# Side-chain swaps in a minibinder against an LRAT domain-containing protein

The target was an LRAT domain-containing protein from Theria.

Target sequence: MSFSSQVSSSTQTMTGAINTIKFFLSEAFLGQQFEAVDMEANKPEPGDLFLYKLLNPVGHWCGAHVGVYCGHGEIIHFEGKRPSRSGLHQFLGSWEGVVCKQGQRALQRSRQLWRVLRRRGGVDHAGLERRVREAMTMDPPTYHPTRYNCVHFALSLLGLDRSSGLEVVDLDPTMD

Starting binder sequence: MELQIIRRKRDDGKPYYEVYAYDDDAKSKDDRKFVGEYDYDGTAVVVDPKLEDRIKRWLHFLKR

Structure prediction before any mutation:
Amino acid sequence: MSFSSQVSSSTQTMTGAINTIKFFLSEAFLGQQFEAVDMEANKPEPGDLFLYKLLNPVGHWCGAHVGVYCGHGEIIHFEGKRPSRSGLHQFLGSWEGVVCKQGQRALQRSRQLWRVLRRRGGVDHAGLERRVREAMTMDPPTYHPTRYNCVHFALSLLGLDRSSGLEVVDLDPTMD
Amino acid sequence: MELQIIRRKRDDGKPYYEVYAYDDDAKSKDDRKFVGEYDYDGTAVVVDPKLEDRIKRWLHFLKR
């Protein structure tokens, strides 16, 4: 994997890479809100966004999953899980939202970290702590691949909303 | 060892937490073991007693 020198990223990863690039290279968002962090030179800080590659079953990069570093080696993130009861099939297109807090090392061993983004101008730590506590104790939102997914959840923890100009699509299923 | 805490809802809509553990040699998201279940107020429903104190530290967000 690390030796691939990539036959051609334009050929083998086009669909996933294009969607990921479009999402995280939107000029209004990245240029104004976030910068990439070199984890070899820096330690994670509360509020950092950890972006993991989403691969389809054949190994193609098809999107990104996002978690928020909340300190102490912990990542909080949001996933869709297929309904646990078949009687709710008429609600296709929306899934149970599942909020998870997990150790960063374990998450990185099971998911390929692609990038860490840090909000320009810093993060209100007290606000972040409050929103993380609320996310872990209040009813989670319903998961929807385009209307409310892991990225919407992550940005809401940072106090950002749609008025920040962000449009987000999560193209990969986040099922267990 | 690191933990994973998942907030879920029971069939009657009441929230609860599932707790899993990943050993340091875990290689996939499925390579975990169930170690506890807690009600939304932090009351243990079932827990590996060897891990209870460690799990309580990860559940500190339930304290006021």

All structures and binding changes described here were computed predictions, not measurements.

## The helix and first strand

The first design put tyrosine in place of Trp58, a binder helix residue that lay against target Glu74, Gln102 and Gly103. After this swap, the binder was predicted to bind more loosely than the parent sequence, meaning the best design so far. No reliable pose emerged to explain the loss, and the swap was dropped.

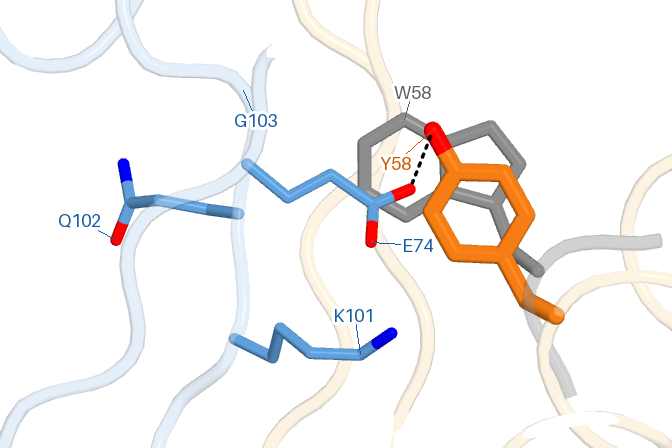
Tyrosine (orange) in place of binder Trp58 (gray), with target Glu74, Gln102 and Gly103 (blue). Throughout, dashed lines are the polar contacts of just the one model drawn; some don't hold up in repeat predictions, and the text doesn't count them.

The next design had glutamine in place of Arg7, tyrosine in place of Lys27 and leucine in place of Phe61. Arg7, on the first strand, had hydrogen-bonded to the target backbone at Val99 and Met136 through Met138, and formed a salt bridge with Asp139. Loop residue Lys27 had grazed target Arg109 and Ser110, while helical Phe61 had rested on target Lys101, Met136 and Thr137. The swaps left the modelled binder about as sticky as before and were not kept. Gln7 retained the bonds to Val99 and Met138 without the salt bridge, and Leu61 made no lasting contact. Gains elsewhere, including a hydrogen bond from binder Trp58 to target Glu74, may have compensated.

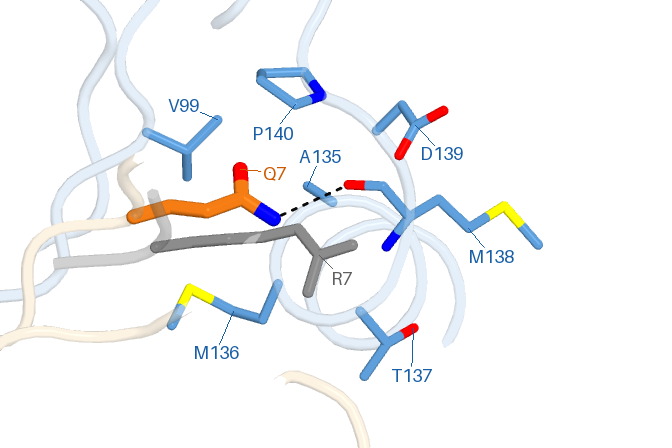
Glutamine in place of binder Arg7, with target Val99 and Met136 through Pro140.

Another design combined tyrosine in place of both Glu2 and Ile5 with lysine in place of Trp58. On the first strand, Glu2 had formed a salt bridge with target Arg105 and hydrogen bonds to the backbone of Arg105 and Ala106, while Ile5 had contacted target Lys101 and Met136. This binder was predicted to underperform the parent sequence by a wide margin. Its placement was uncertain, but losing both a charge pair and the helix's tryptophan ring plausibly contributed.

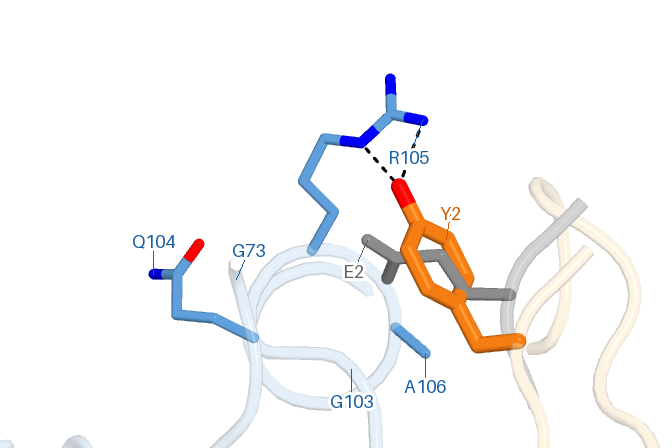
Tyrosine in place of binder Glu2, with target Gly103, Arg105 and Ala106.

Isoleucine in place of Glu2 came with histidine in place of Leu3 and methionine in place of Lys29. Leu3 had paired backbone to backbone with target Gly103, and loop residue Lys29 had bonded to the backbone of target Met175. Predicted binding trailed far behind that of the parent sequence, with no dependable pose. Isoleucine cannot reproduce glutamate's polar bonds, although its effect was not isolated.

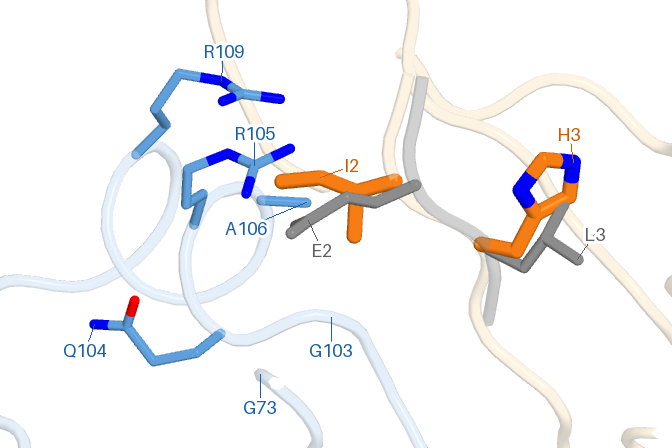
Isoleucine and histidine in place of binder Glu2 and Leu3, overlaid on the parent pose near target Gly103 and Arg105.

## The loop, helix and adjoining strands

Threonine in place of Lys27 and glutamate in place of Lys29 removed two positive charges from the binder loop near target Arg109 and Ser110, and were joined by tyrosine in place of Trp58. With these swaps, affinity was expected to rise, and the design became the parent sequence. Glu29 formed a salt bridge with target Arg111 despite lying near the like-charged target Glu79. Thr27 remained marginal, and Tyr58 leaned on target Glu74. Because Tyr58 alone had been unfavorable, the gain probably depended on the loop swaps.

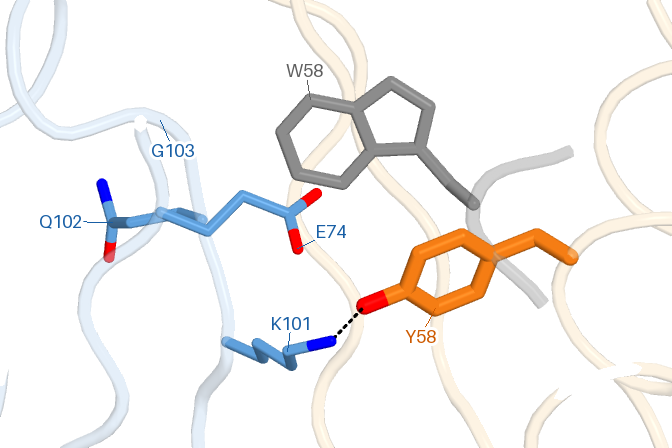
Tyrosine in place of binder Trp58, with target Glu74 and Lys101 through Gly103.

The following design carried lysine in place of Glu2, histidine in place of Leu3 and asparagine in place of Phe61. Glu2 had still paired with target Arg105, whereas the other two had only brushed the target. Computed binding was far weaker than that of the parent sequence. The pose was unresolved, though repulsion between Lys2 and target Arg105 was a possible cause.

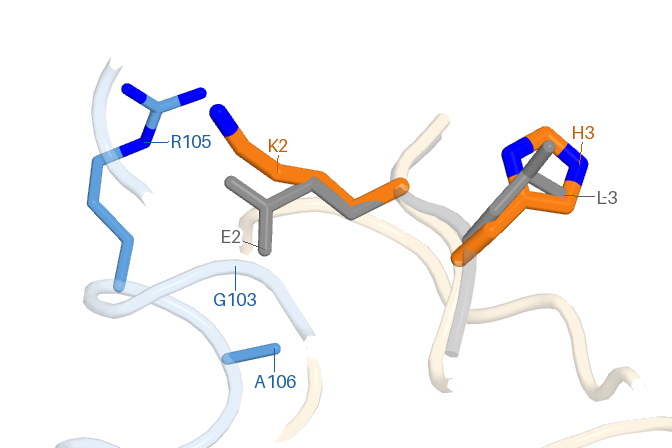
Lysine and histidine in place of binder Glu2 and Leu3, overlaid on the parent pose near target Gly103, Arg105 and Ala106.

Glycine in place of Glu2, proline in place of Arg7 and isoleucine in place of Glu29 changed the partners of target Arg105, Val99 and Arg111, respectively. After these swaps, the binder was predicted to bind far more loosely and could not be placed reliably. Two salt-bridging groups were gone, and proline, which lacks a backbone amide hydrogen, may have disrupted strand pairing.

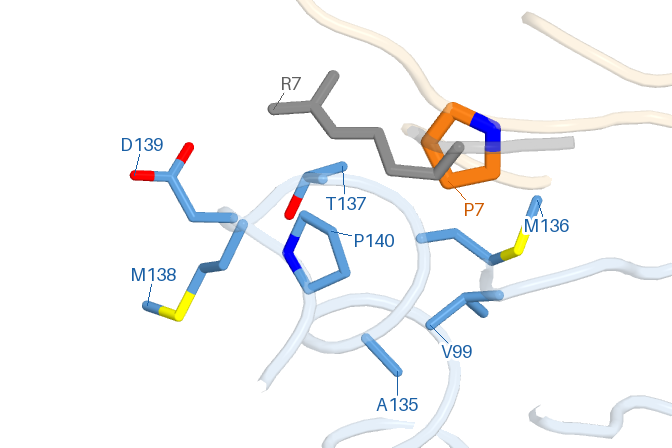
Proline in place of binder Arg7, with target Val99 and Met136 through Pro140.

Tyrosine in place of Pro15 altered a second-strand residue that had only skimmed target Asp139. This single swap rendered the modelled binder much less sticky. No trustworthy pose resulted, and the faint original contact did not explain the loss.

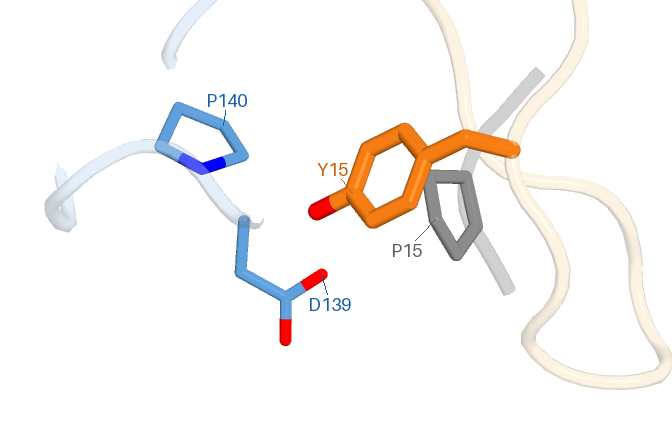
Tyrosine in place of binder Pro15, with target Asp139 and Pro140.

Aspartate in place of Glu2 was assessed with serine in place of Tyr58 and glutamine in place of Leu62. The old residues had met target Arg105, Glu74 and Met136, respectively. In the prediction, the binder greatly underperformed the parent sequence and had no settled pose. Aspartate's shorter reach or reduced packing by the helix could have been responsible.

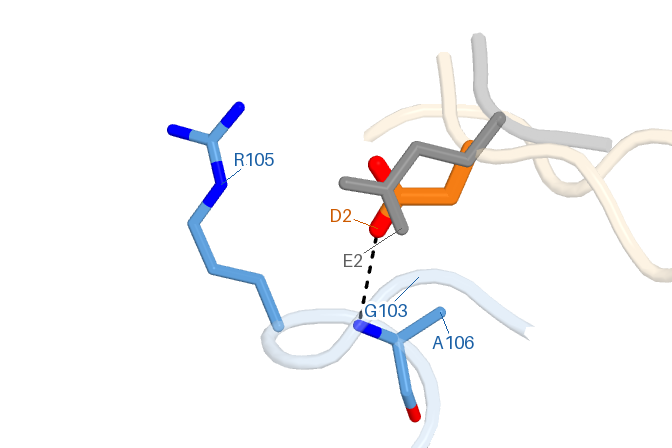
Aspartate in place of binder Glu2, with target Gly103, Arg105 and Ala106.

Leucine in place of Gln4 changed a first-strand residue that had lain against target Cys100 and Gln102 and hydrogen-bonded to the latter. Predicted binding fell far short of that of the parent sequence, and the new contacts were uncertain. Leucine's side chain cannot form that bond, which may have mattered in this particular background.

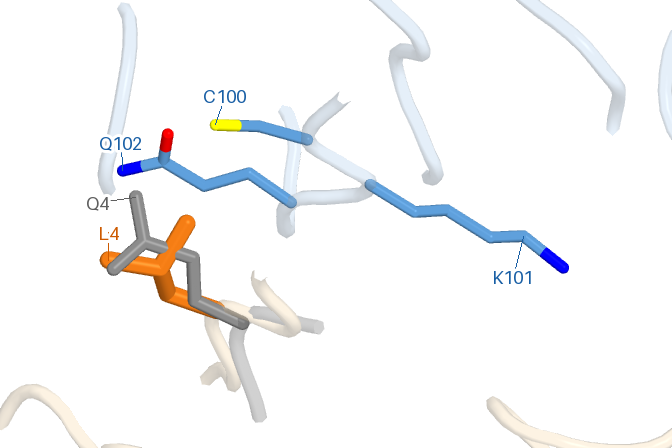
Leucine in place of binder Gln4, with target Cys100, Lys101 and Gln102.

Glutamate in place of both Asp24 and Tyr58 accompanied aspartate in place of Arg64. The backbone of loop residue Asp24 had bonded to target Arg109, Tyr58 had touched target Glu74, and terminal Arg64 had grazed target Arg133. Affinity was expected to fall sharply. No clear pose was available, but Glu58 might have been repelled by target Glu74.

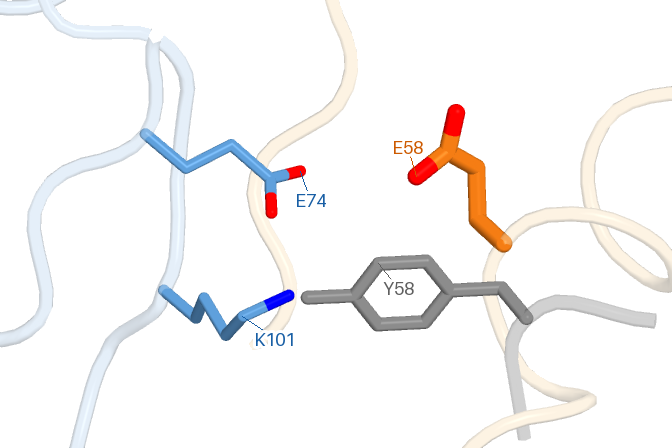
Glutamate in place of binder Tyr58, with target Glu74 and Lys101.

## The periphery and strand faces

Leucine in place of Arg54 changed a helix position with no persistent target contact. Computed binding was stronger than that of the parent sequence, and the swap was kept. Leu54 also made no steady contact, but binder Leu3 regained its backbone bond to target Gly103, and binder Arg7 its salt bridge to target Asp139, while binder Arg8 lost contacts. The benefit was presumably indirect, perhaps through the binder's own fold.

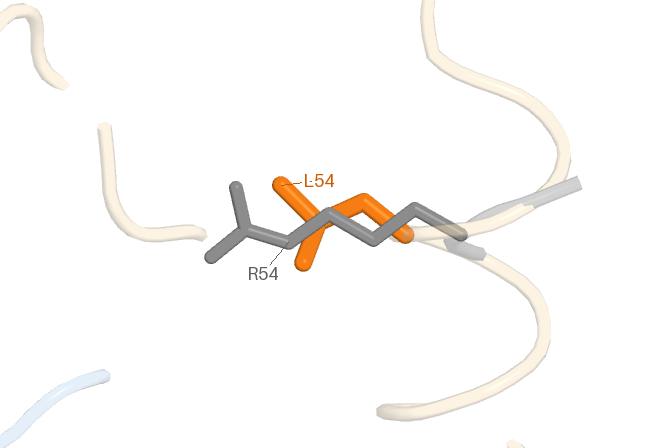
Leucine in place of binder Arg54, with the earlier binder overlaid on the new pose.

Leucine in place of Gln4 returned alongside tryptophan in place of Tyr17 and tyrosine in place of Val46. Second-strand Tyr17 had touched target Met136 and bonded to its backbone, whereas fourth-strand Val46 had no steady partner. After these swaps, the binder was predicted to bind more tightly and became the parent sequence. Leu4 still lay against target Cys100 and Gln102, without the hydrogen bond. Trp17 kept tyrosine's contacts and also reached target Thr137. Its larger ring may have helped, although Tyr46 or the inherited Leu54 could also explain why Leu4 was now tolerated.

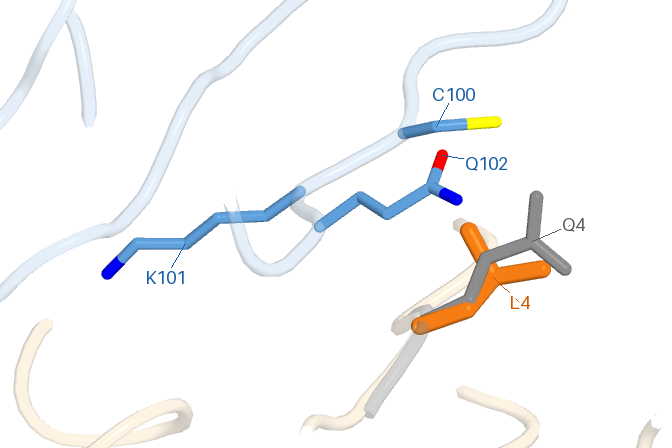
Leucine in place of binder Gln4, beside target Cys100 through Gln102.

Aspartate in place of Glu2 was then paired with asparagine in place of both Asp24 and Leu62. Glu2 had bonded to the target backbone at Arg105 and Ala106, while the others had lightly touched target Arg109 and Thr137, respectively. These swaps made the modelled binder far less sticky and left its position unclear. As before, aspartate may have been too short, but it was never tested alone.

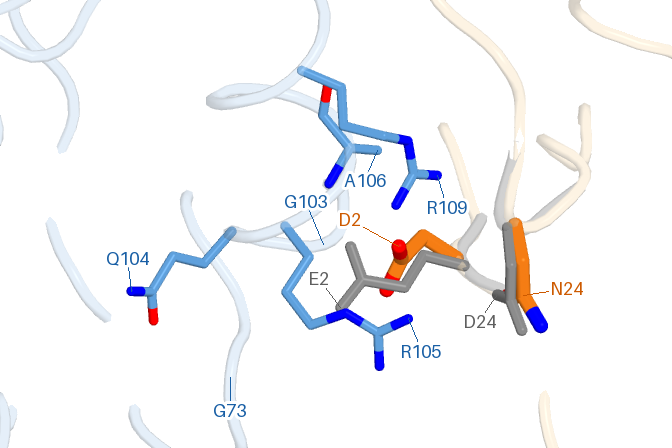
Aspartate and asparagine in place of binder Glu2 and Asp24, with target Arg105, Ala106 and Arg109.

Valine in place of Ile5 was assessed with proline in place of Asp23 and alanine in place of Tyr40. Ile5 had contacted target Lys101 and Met136. In the binder's loops, the Asp23 backbone had bonded to target Arg109, and Tyr40 had lacked stable contact. The design was predicted to perform like the parent sequence and was not retained. Val5 preserved the backbone bond to Lys101 and the contact with Met136, while Pro23 only brushed Arg109. New contacts, including binder Ile6 against target Cys100, may have offset this and the lost salt bridge to target Arg111.

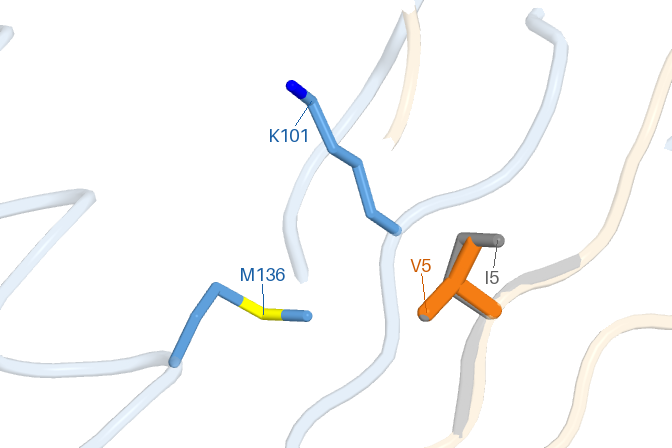
Valine in place of binder Ile5, with target Lys101 and Met136.

Valine in place of Ile5 was also combined with isoleucine in place of Tyr22 and serine in place of His60. Second-strand Tyr22 had rested on target Ala106, and helical His60 had no regular partner. Predicted binding surpassed that of the parent sequence, and all three swaps were kept. Val5 held its backbone bond, Ile22 touched target Gln102 as well as Ala106, and Ser60 grazed target Lys101. Binder Arg57 gained a bond to the backbone of target His72. Branched, strand-favoring isoleucine may have fitted better, but no swap was isolated.

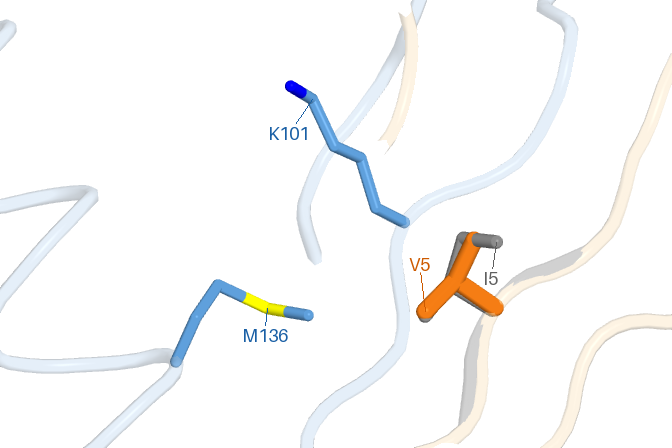
Valine in place of binder Ile5, beside target Lys101 and Met136.

## The whole interface

That design was the best overall and was predicted to bind far better than the starting binder, with a confidently modelled interface.

Final binder sequence: MELLVIRRKRDDGKPYWEVYAIDDDATSEDDRKFVGEYDYDGTAVYVDPKLEDLIKRYLSFLKR

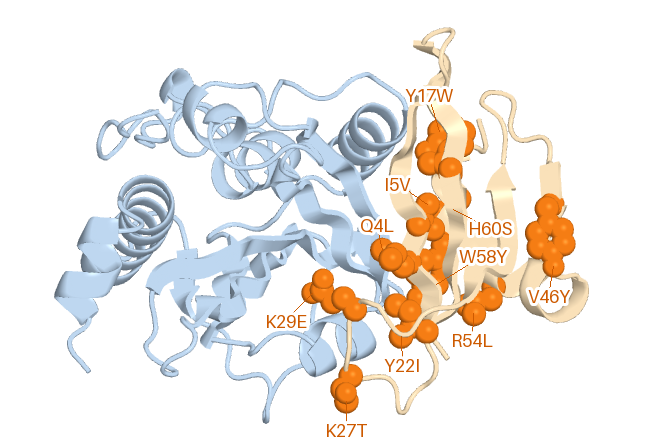
The final complex, with the target pale blue, the binder pale orange and side chains that differ from the start as orange spheres.

The predictions favored a binder strand whose backbone at positions 3, 5 and 7 paired with target Gly103, Lys101 and Val99, with isoleucine or valine at position 5. Complementary charges surrounded it: binder Glu2 met target Arg105, binder Arg7 and Lys9 met target Asp139, binder Glu29 met target Arg111, and binder Arg57 met target Glu74. The binder's aromatic Trp17 and Phe61 covered target Met136 and Thr137, its Leu4, Ile22 and Tyr58 gathered around target Gln102, and its loop backbone held target Arg109. Leucine was preferred to arginine at binder position 54.

The predictions disfavored tyrosine at binder position 15 and, though only in combined swaps, every replacement of Glu2, proline at position 7, and small or charged residues at position 58. Leu4 and Tyr58 were favored only alongside other changes, so neither should be assumed to help alone.